The starting design is a nanobody that sits with its CDR2 and CDR3 loops against two helices and an intervening strand of MtrA, a DNA-binding response regulator from Micrococcaceae. All structures and changes in binding here come from computation, not experiment.

Target: MEQRVCLVVEDNADIRGLITVVLTRAGFDVRAVSTGAEGIAAAADPAVSLITLDLGLPDMDGHVVARAIRALSTAPLLFLSARSDSDDVLAGMASGAAAYLTKPFRPRELQELAEELCAVNVSQATHISS

Starting nanobody: QVQLVESGGGSVQAGGSLRLSCAASGKTSSLKTMGWFRQAPGKEREGVAALLPEVGYTYYADSVKGRFTVSLDNAKNTVYLQMNSLKPEDTALYYCAATRYQVDLEALRSRASYWGQGTQVTVSA

Co-folded model of the target and the binder:
């Protein structure tokens, strides 16, 4: 069975729960962790095809986590952050994020970005074209 | 509701230059990423360049770095692709694309909400 595993790195339990519900409904197998260290350890799993990374982690600088994950995985990184000014977005995109989504975000925005970032690995069960 | 219209394509000898334009109309203030793609016959569409205007960041495919420059004229809502030192392998149909999200060049290919109809560039040896 083909799996679309999304690793979710988010320390806020309410936001982590919301992301999990949204992505599960979109067809992802969600593996959610609450710290940067847990995120790095989980990113080594080759089944992971998308990583959502909240930059506001309690244990580590989110950009340090992203760099460590990049050494282990080629899965696209979707950054989530309350920081929305152009310098923060620039820093995130320049560090190799595939997308940058600011908080607060709408559930549909998260779902759309996640599906588009993983379009290459979408199940063959699509009925529009194969 | 954004419309993108490309222009500036044509035929040129190898080593020559062309400038492509992509005029955007409609709700253009919502666009966060704009870029250029190309497709040669029998090949998949590939990213050429992208621009994140609000943050001043650009992406280029390795095959065009140093030869192509992407830029934006905010007053005209027009994105340009300056193509210098053209090679026969640059021959393709060139498309403008845009989205409301901050994304990299690869994600723009997957995530673009708006596409132009394309303009042909032909580079003869």
């Amino acid at each position: 069975m083909e799996q679309r595993v999304c690793l979710v790195v988010e320390d806020n339990a309410d936001i982590r729960g919301l992301i999990t519900v949204v992505l599960t409904r979109a067809g992802f197998d969600v593996r959610a962790v609450s710290t940067g260290a847990e995120g790095i350890a989980a990113a080594a799993d080759p089944a992971v095809s998308l990583i959502t990374l909240d930059l506001g982690l309690p244990d580590m600088d989110g950009h340090v986590v992203a760099r460590a994950i990049r050494a282990l995985s080629t899965a696209p990184l979707l950054f989530l952050s309350a920081r929305s000014d152009s310098d923060d977005v620039l820093a995130g995109m320049a560090s190799g994020a595939a997308a940058y989504l600011t908080k607060p975000f709408r559930p549909r925005e998260l779902q759309e970005l996640a599906e588009e970032l993983c379009a290459v690995n979408v199940s063959q069960a699509t009925h529009i074209s194969s | 509701q954004v419309q993108l219209v490309e222009s500036g394509g044509g035929s040129v000898q190898a080593g020559g230059s062309l400038r492509l334009s992509c005029a955007a109309s409609g709700k253009t203030s919502s666009l966060k990423t704009m870029g250029w793609f190309r497709q040669a016959p029998g090949k998949e569409r590939e990213g050429v360049a992208a621009l994140l205007p609000e943050v001043g960041y650009t992406y280029y495919a390795d095959s065009v770095k140093g030869r192509f420059t992407v830029s934006l004229d905010n007053a005209k809502n027009t994105v340009y692709l300056q193509m210098n030192s053209l090679k026969p392998e640059d021959t393709a149909l060139y498309y403008c694309a845009a989205t409301r999200y901050q994304v990299d060049l690869e994600a723009l290919r997957s995530r673009a909400s708006y596409w132009g109809q394309g303009t042909q560039v032909t580079v003869s040896a």

Numbering is sequential along each chain, not by an antibody scheme. In CDR2, Leu52, Val55 and Tyr57 cover the target's Ser86, Val89, Leu90, Met93 and Ala94. In CDR3, Gln102 and Asp104 make backbone hydrogen bonds with the target's Tyr100 and Ala98, while Tyr101 and Arg111 lie against the target helix spanning Glu109 to Glu116. Each round substitutes nanobody residues in the parent sequence, the best design so far.

Q: What do Tyr101Pro, Val103Pro and Arg111Leu do in CDR3?

A: The predicted effect is strongly negative. The model cannot place this variant reliably. Prolines may disrupt the backbone pairing, and Tyr101's hydrogen bond to target Glu112 becomes impossible.

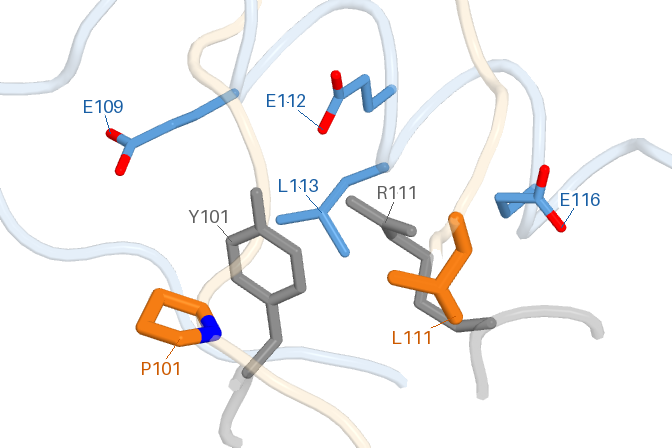
Arg111Leu and Tyr101Pro overlaid on the parent's pose, with old side chains gray, new ones orange, and target Glu109, Glu112, Leu113 and Glu116 blue. Dashes in these pictures mark polar contacts in a single prediction; the description keeps to bonds found in a majority of the models.

Q: What about Gln102Ile and Asp104Asn, in the same loop?

A: Their predicted effect is positive, and this becomes the parent sequence. Both backbone hydrogen bonds survive. Where glutamine packed only against target Val89, isoleucine adds Met93 and Tyr100, plausibly suiting this hydrophobic patch. Asparagine removes a negative charge near an acidic surface, so either substitution could be responsible.

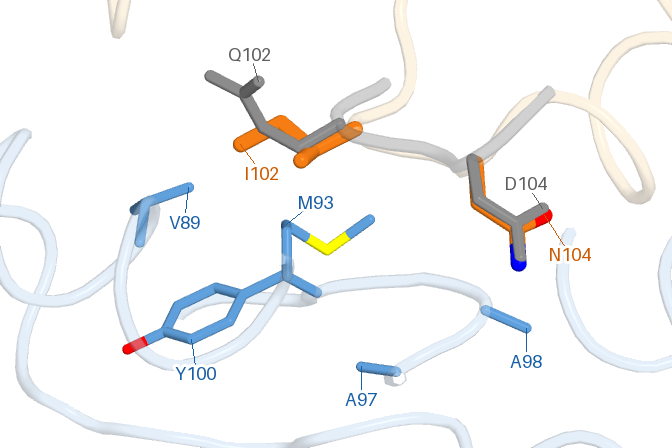
Gln102Ile and Asp104Asn with target Val89, Met93, Ala98 and Tyr100.

Q: How do Leu52Tyr and Val55Leu in CDR2 fare with Ser110Val in CDR3?

A: The predicted effect is negative. Tyr52 loses leucine's contact with target Met93, Leu55 reaches nothing new, and Val110 only grazes the target. Packing also lapses between Tyr57 and target Ala94, and between Ile102 and target Tyr100, suggesting that the extra bulk unseats CDR2.

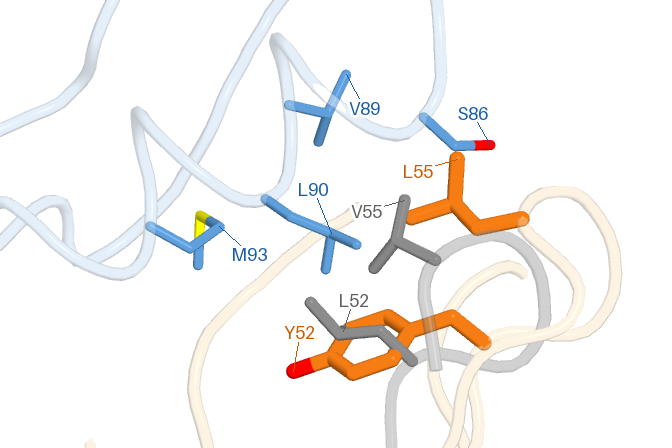
Val55Leu and Leu52Tyr with target Ser86, Val89, Leu90 and Met93.

Q: And Tyr57Ile in CDR2 with Glu106Arg in CDR3?

A: Here the predicted effect is strongly negative. Ile57 keeps target Leu90 and Ala94 and adds Met93, while position 106 trades target Val120 for Ile128. The whole nanobody shifts, so new contacts need not mean a better fit.

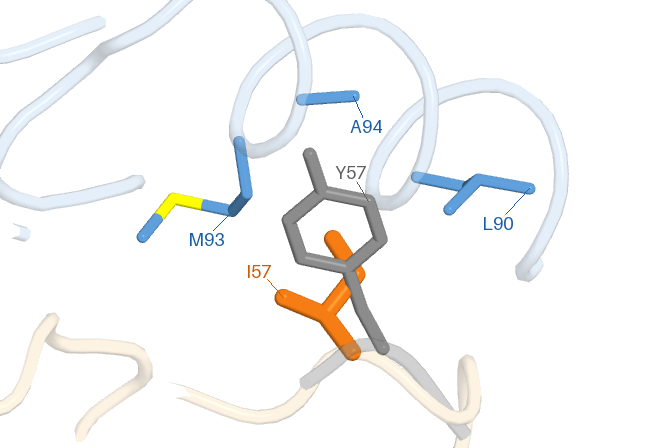
Tyr57Ile with target Leu90, Met93 and Ala94.

Q: What follows from Tyr57Asp and Tyr101Phe?

A: A strongly negative predicted effect. No dependable binding arrangement emerges. Aspartate brings a charge to where tyrosine covered target Leu90 and Ala94, and phenylalanine lacks the hydroxyl to bond with target Glu112. Either could be costly.

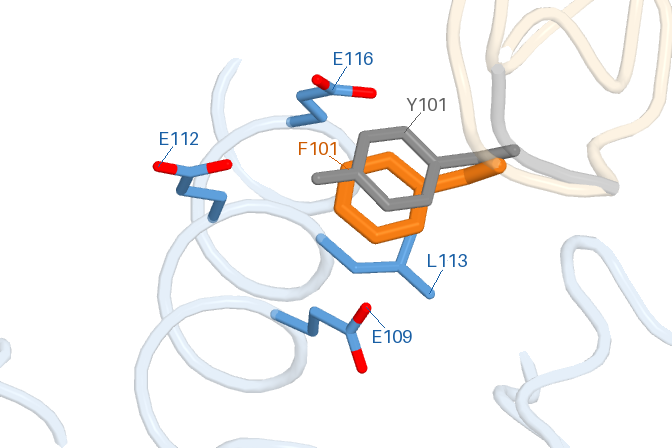
Tyr101Phe with target Glu109, Glu112 and Leu113.

Q: Suppose Tyr59Trp in CDR2 accompanies Tyr101Leu?

A: The predicted effect is negative. Trp59 rests against target Met93, which tyrosine only brushed. Leu101, however, merely skims target Glu109 and gives up Leu113 and the Glu112 hydrogen bond, losses that probably outweigh the gain.

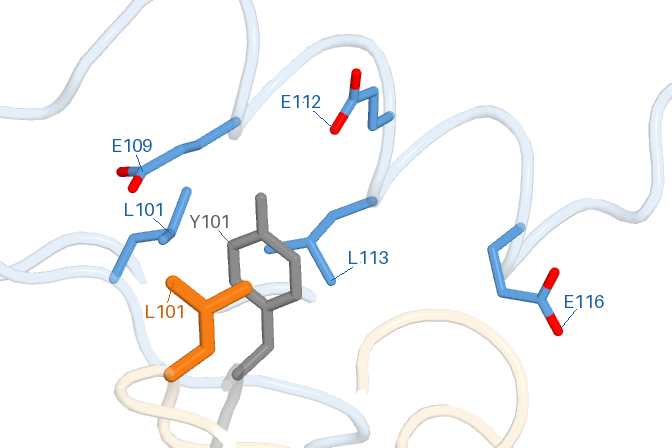
Tyr101Leu with target Glu109, Glu112 and Leu113.

Q: What happens with Tyr101Ile and Ser110Lys?

A: The pair has a negative predicted effect. Lys110 lies against target Glu116, and the nanobody's Arg111 gains a salt bridge to that residue. But Ile101 keeps only a faint touch on target Leu113, and the charge pairing apparently cannot compensate.

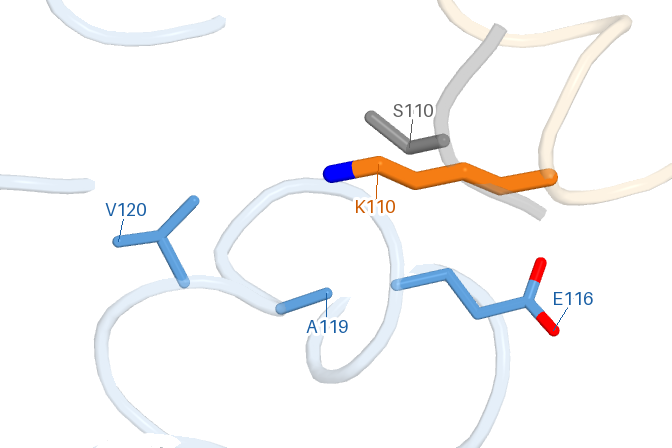
Ser110Lys with target Glu116, Ala119 and Val120.

Q: How does CDR3 respond to Asn104Pro and Arg109Pro?

A: The predicted effect is strongly negative. The nanobody's position becomes uncertain. Arg109 had no lasting target contact, but Asn104 paired with the backbone of target Ala98. Proline lacks an amide hydrogen and restricts the backbone, so either substitution may distort the loop.

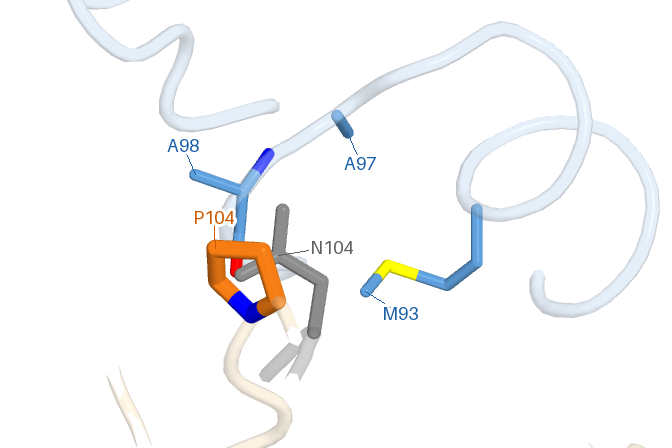
Asn104Pro overlaid on the parent's pose, with target Met93, Ala97 and Ala98.

Q: What of Glu54Leu and Val55Pro in CDR2, with Arg111Ala in CDR3?

A: The predicted effect is strongly positive, giving a new parent sequence. Pro55 adds target Leu90 to the Ser86 and Val89 that valine touched in the parent. Position 54 loses a backbone hydrogen bond to target Ser86, and Ala111 keeps target Glu116 but not Ala119. Proline may stiffen the loop usefully, and losing glutamate may ease repulsion, but the contacts alone do not explain so large a gain.

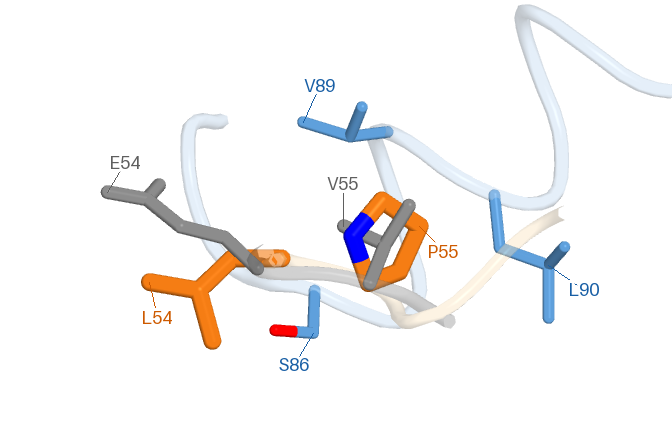
Val55Pro and Glu54Leu with target Ser86, Val89 and Leu90.

Q: Where do Pro55Trp, Glu106Ile and Ser110Tyr lead?

A: To a negative predicted effect. Trp55 covers the same target residues as proline, and Ile106 gains target Val120. Tyr110 leaves target Glu116 for Ala119, Val120 and Ser123, hydrogen bonding to the serine. These added contacts do not explain the decline, though losing proline's rigidity might.

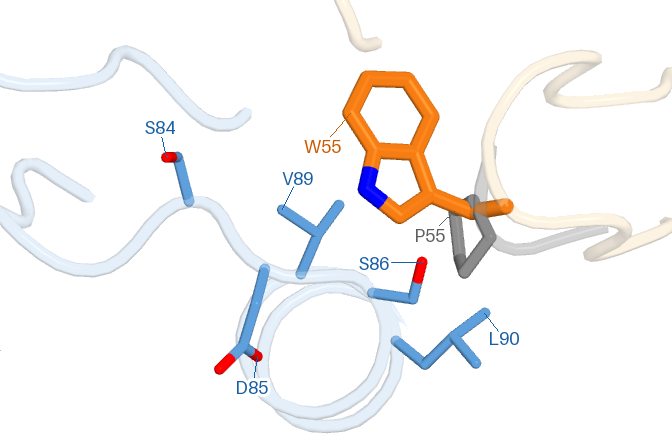
Pro55Trp with target Ser86, Val89 and Leu90.

Q: What if Tyr59His, Tyr101Ile and Glu106Tyr come together?

A: Their predicted effect is strongly negative. Ile101 retains only target Leu113, His59 loses its light touch on Met93, and Tyr106 just grazes Val120 and Gln124. Although Tyr57 gains target Met93, CDR2 seems to loosen: Leu52, Pro55 and Tyr57 release target Met93, Leu90 and Ala94, respectively.

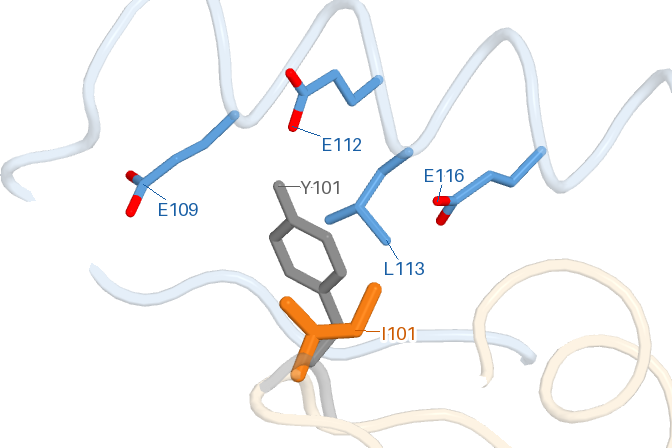
Tyr101Ile with target Glu109, Glu112 and Leu113.

Q: How about Arg100Asn, Val103Ile and Asn104Asp in CDR3?

A: The predicted effect is negative. Ile103 still meets target Ala99, and Asp104 still pairs with Ala98. However, Arg100's salt bridge to target Glu112 disappears, as does Ser110's contact with Glu116. A more negative loop probably suits this acidic helix poorly.

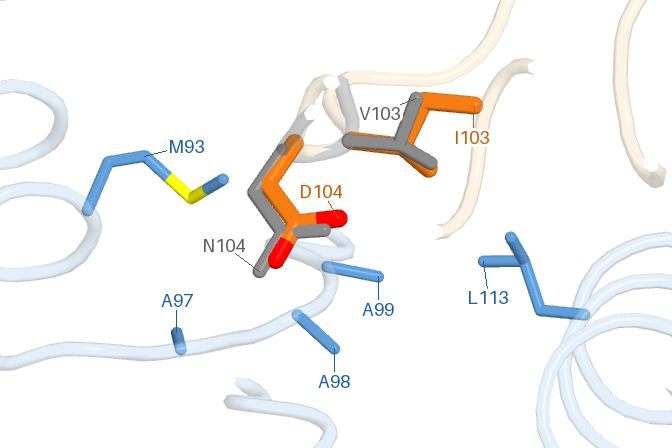
Asn104Asp and Val103Ile with target Ala98, Ala99 and Leu113.

Q: What comes of Tyr101Asn and Ser110His?

A: A negative predicted effect. His110 extends from target Glu116 to Ala119 and Val120, but Asn101 holds only Leu113, and Arg100 loses its salt bridge to target Glu112. Polarity alone seems unable to replace tyrosine's reach.

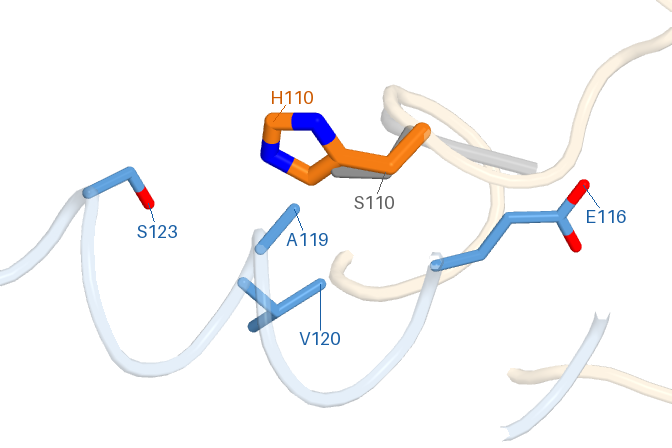
Ser110His with target Glu116, Ala119 and Val120.

Q: And Val103Tyr with Asn104Leu?

A: The predicted effect is strongly negative. The model settles on no trustworthy placement. Valine sat against target Ala99, beside the backbone pairing of Asn104 with Ala98, so larger side chains may crowd this close approach.

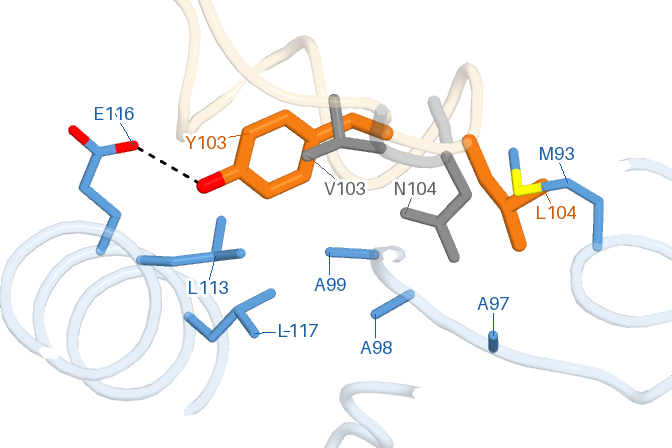
Val103Tyr and Asn104Leu with target Met93, Ala98, Ala99 and Leu113.

Q: What do Leu54Trp, Tyr101His and Ala111Asn bring?

A: Together, a negative predicted effect. Trp54 spreads over target Asp85, Ser86 and Val89, and Asn111 hydrogen bonds to Glu116. Tyr59 and Asn104 gain hydrogen bonds to the target backbone at Met93 and Ala97. Yet His101 keeps only target Leu113, and Ser110 leaves Glu116. Losing tyrosine is again a plausible cause.

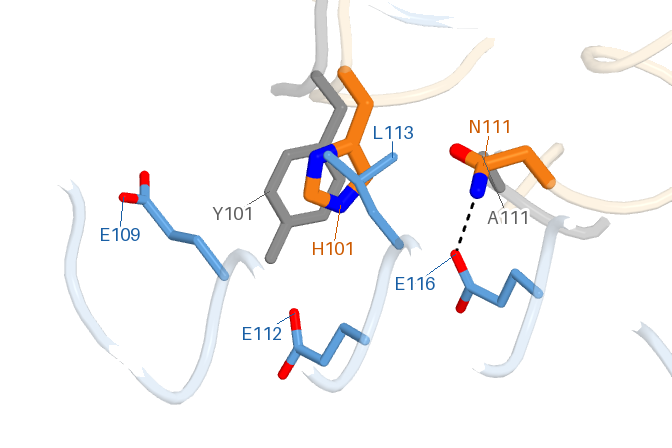
Tyr101His and Ala111Asn with target Glu109, Glu112, Leu113 and Glu116.

Q: How do Leu54Met, Pro55Met and Asn104Ile fare?

A: The predicted effect is strongly negative. Each position keeps its contacts, but Leu52, Tyr57 and Ser110 lose target Met93, Ala94 and Glu116, respectively. Flexible methionine in place of proline, or branched isoleucine beside the paired backbone, may alter how the loops sit.

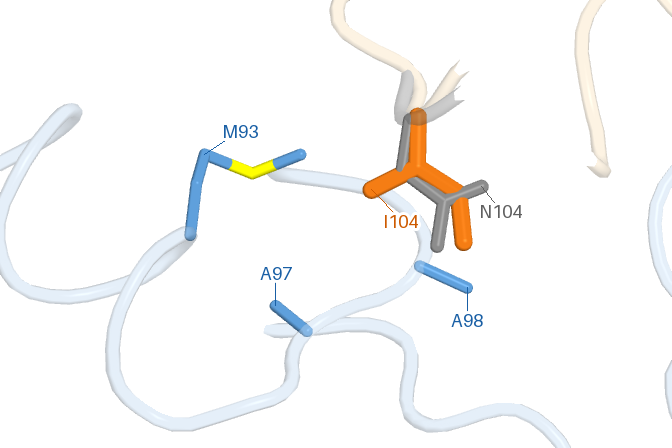
Asn104Ile with target Met93, Ala97 and Ala98.

Q: What about Leu52Met and Ile102Val?

A: Their predicted effect is negative. Met52 still touches target Met93, and Val102 keeps Met93 and Tyr100, but the shorter side chain misses Val89. Tyr57 also loses target Ala94. The hydrophobic patch is probably less well filled.

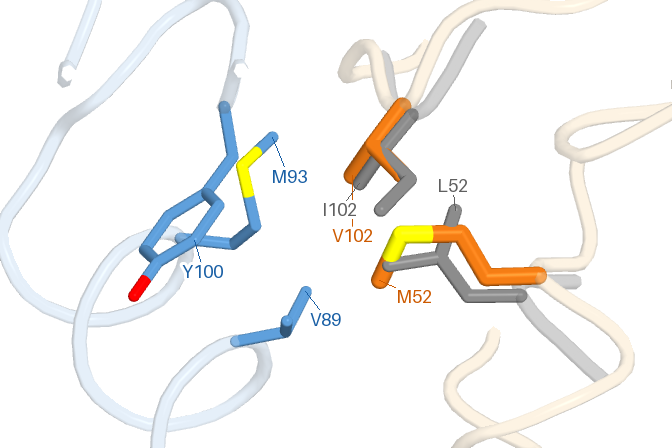
Ile102Val and Leu52Met with target Val89, Met93 and Tyr100.

The best design carries Glu54Leu, Val55Pro, Gln102Ile, Asp104Asn and Arg111Ala. Its interface is modelled with confidence, and its predicted binding is far better than the starting design's.

Final nanobody: QVQLVESGGGSVQAGGSLRLSCAASGKTSSLKTMGWFRQAPGKEREGVAALLPLPGYTYYADSVKGRFTVSLDNAKNTVYLQMNSLKPEDTALYYCAATRYIVNLEALRSAASYWGQGTQVTVSA

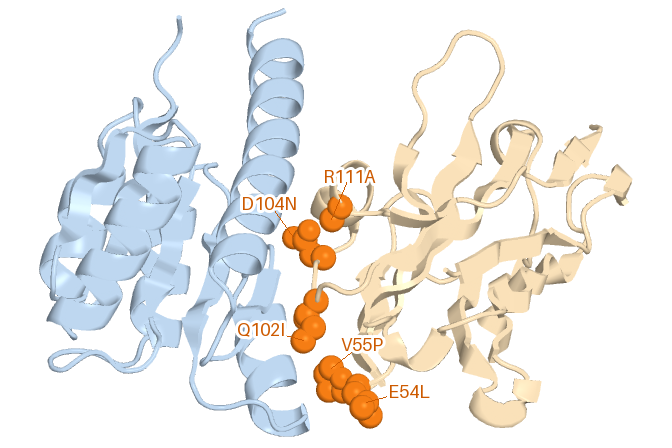
The final complex, with the target pale blue, the nanobody pale orange, and side chains that differ from the start as orange spheres.

Because substitutions come in groups, preferences at single positions remain inferences. Over the target's Val89, Leu90, Met93 and Ala94, the predictions favor closely fitted, largely hydrophobic side chains: Leu52, Pro55, Tyr57 and Ile102. Along the target's Ala98 to Tyr100, they favor intact backbone pairing, with compact Val103 and neutral Asn104. At the acidic helix, they favor Arg100 for its salt bridge and Tyr101 for both packing and hydrogen bonding to target Glu112, with small residues sufficing at nanobody positions 110 and 111. They argue against replacing Tyr101, putting proline in the paired stretch of CDR3, making that loop more negative, or adding bulk at the rim merely to collect contacts.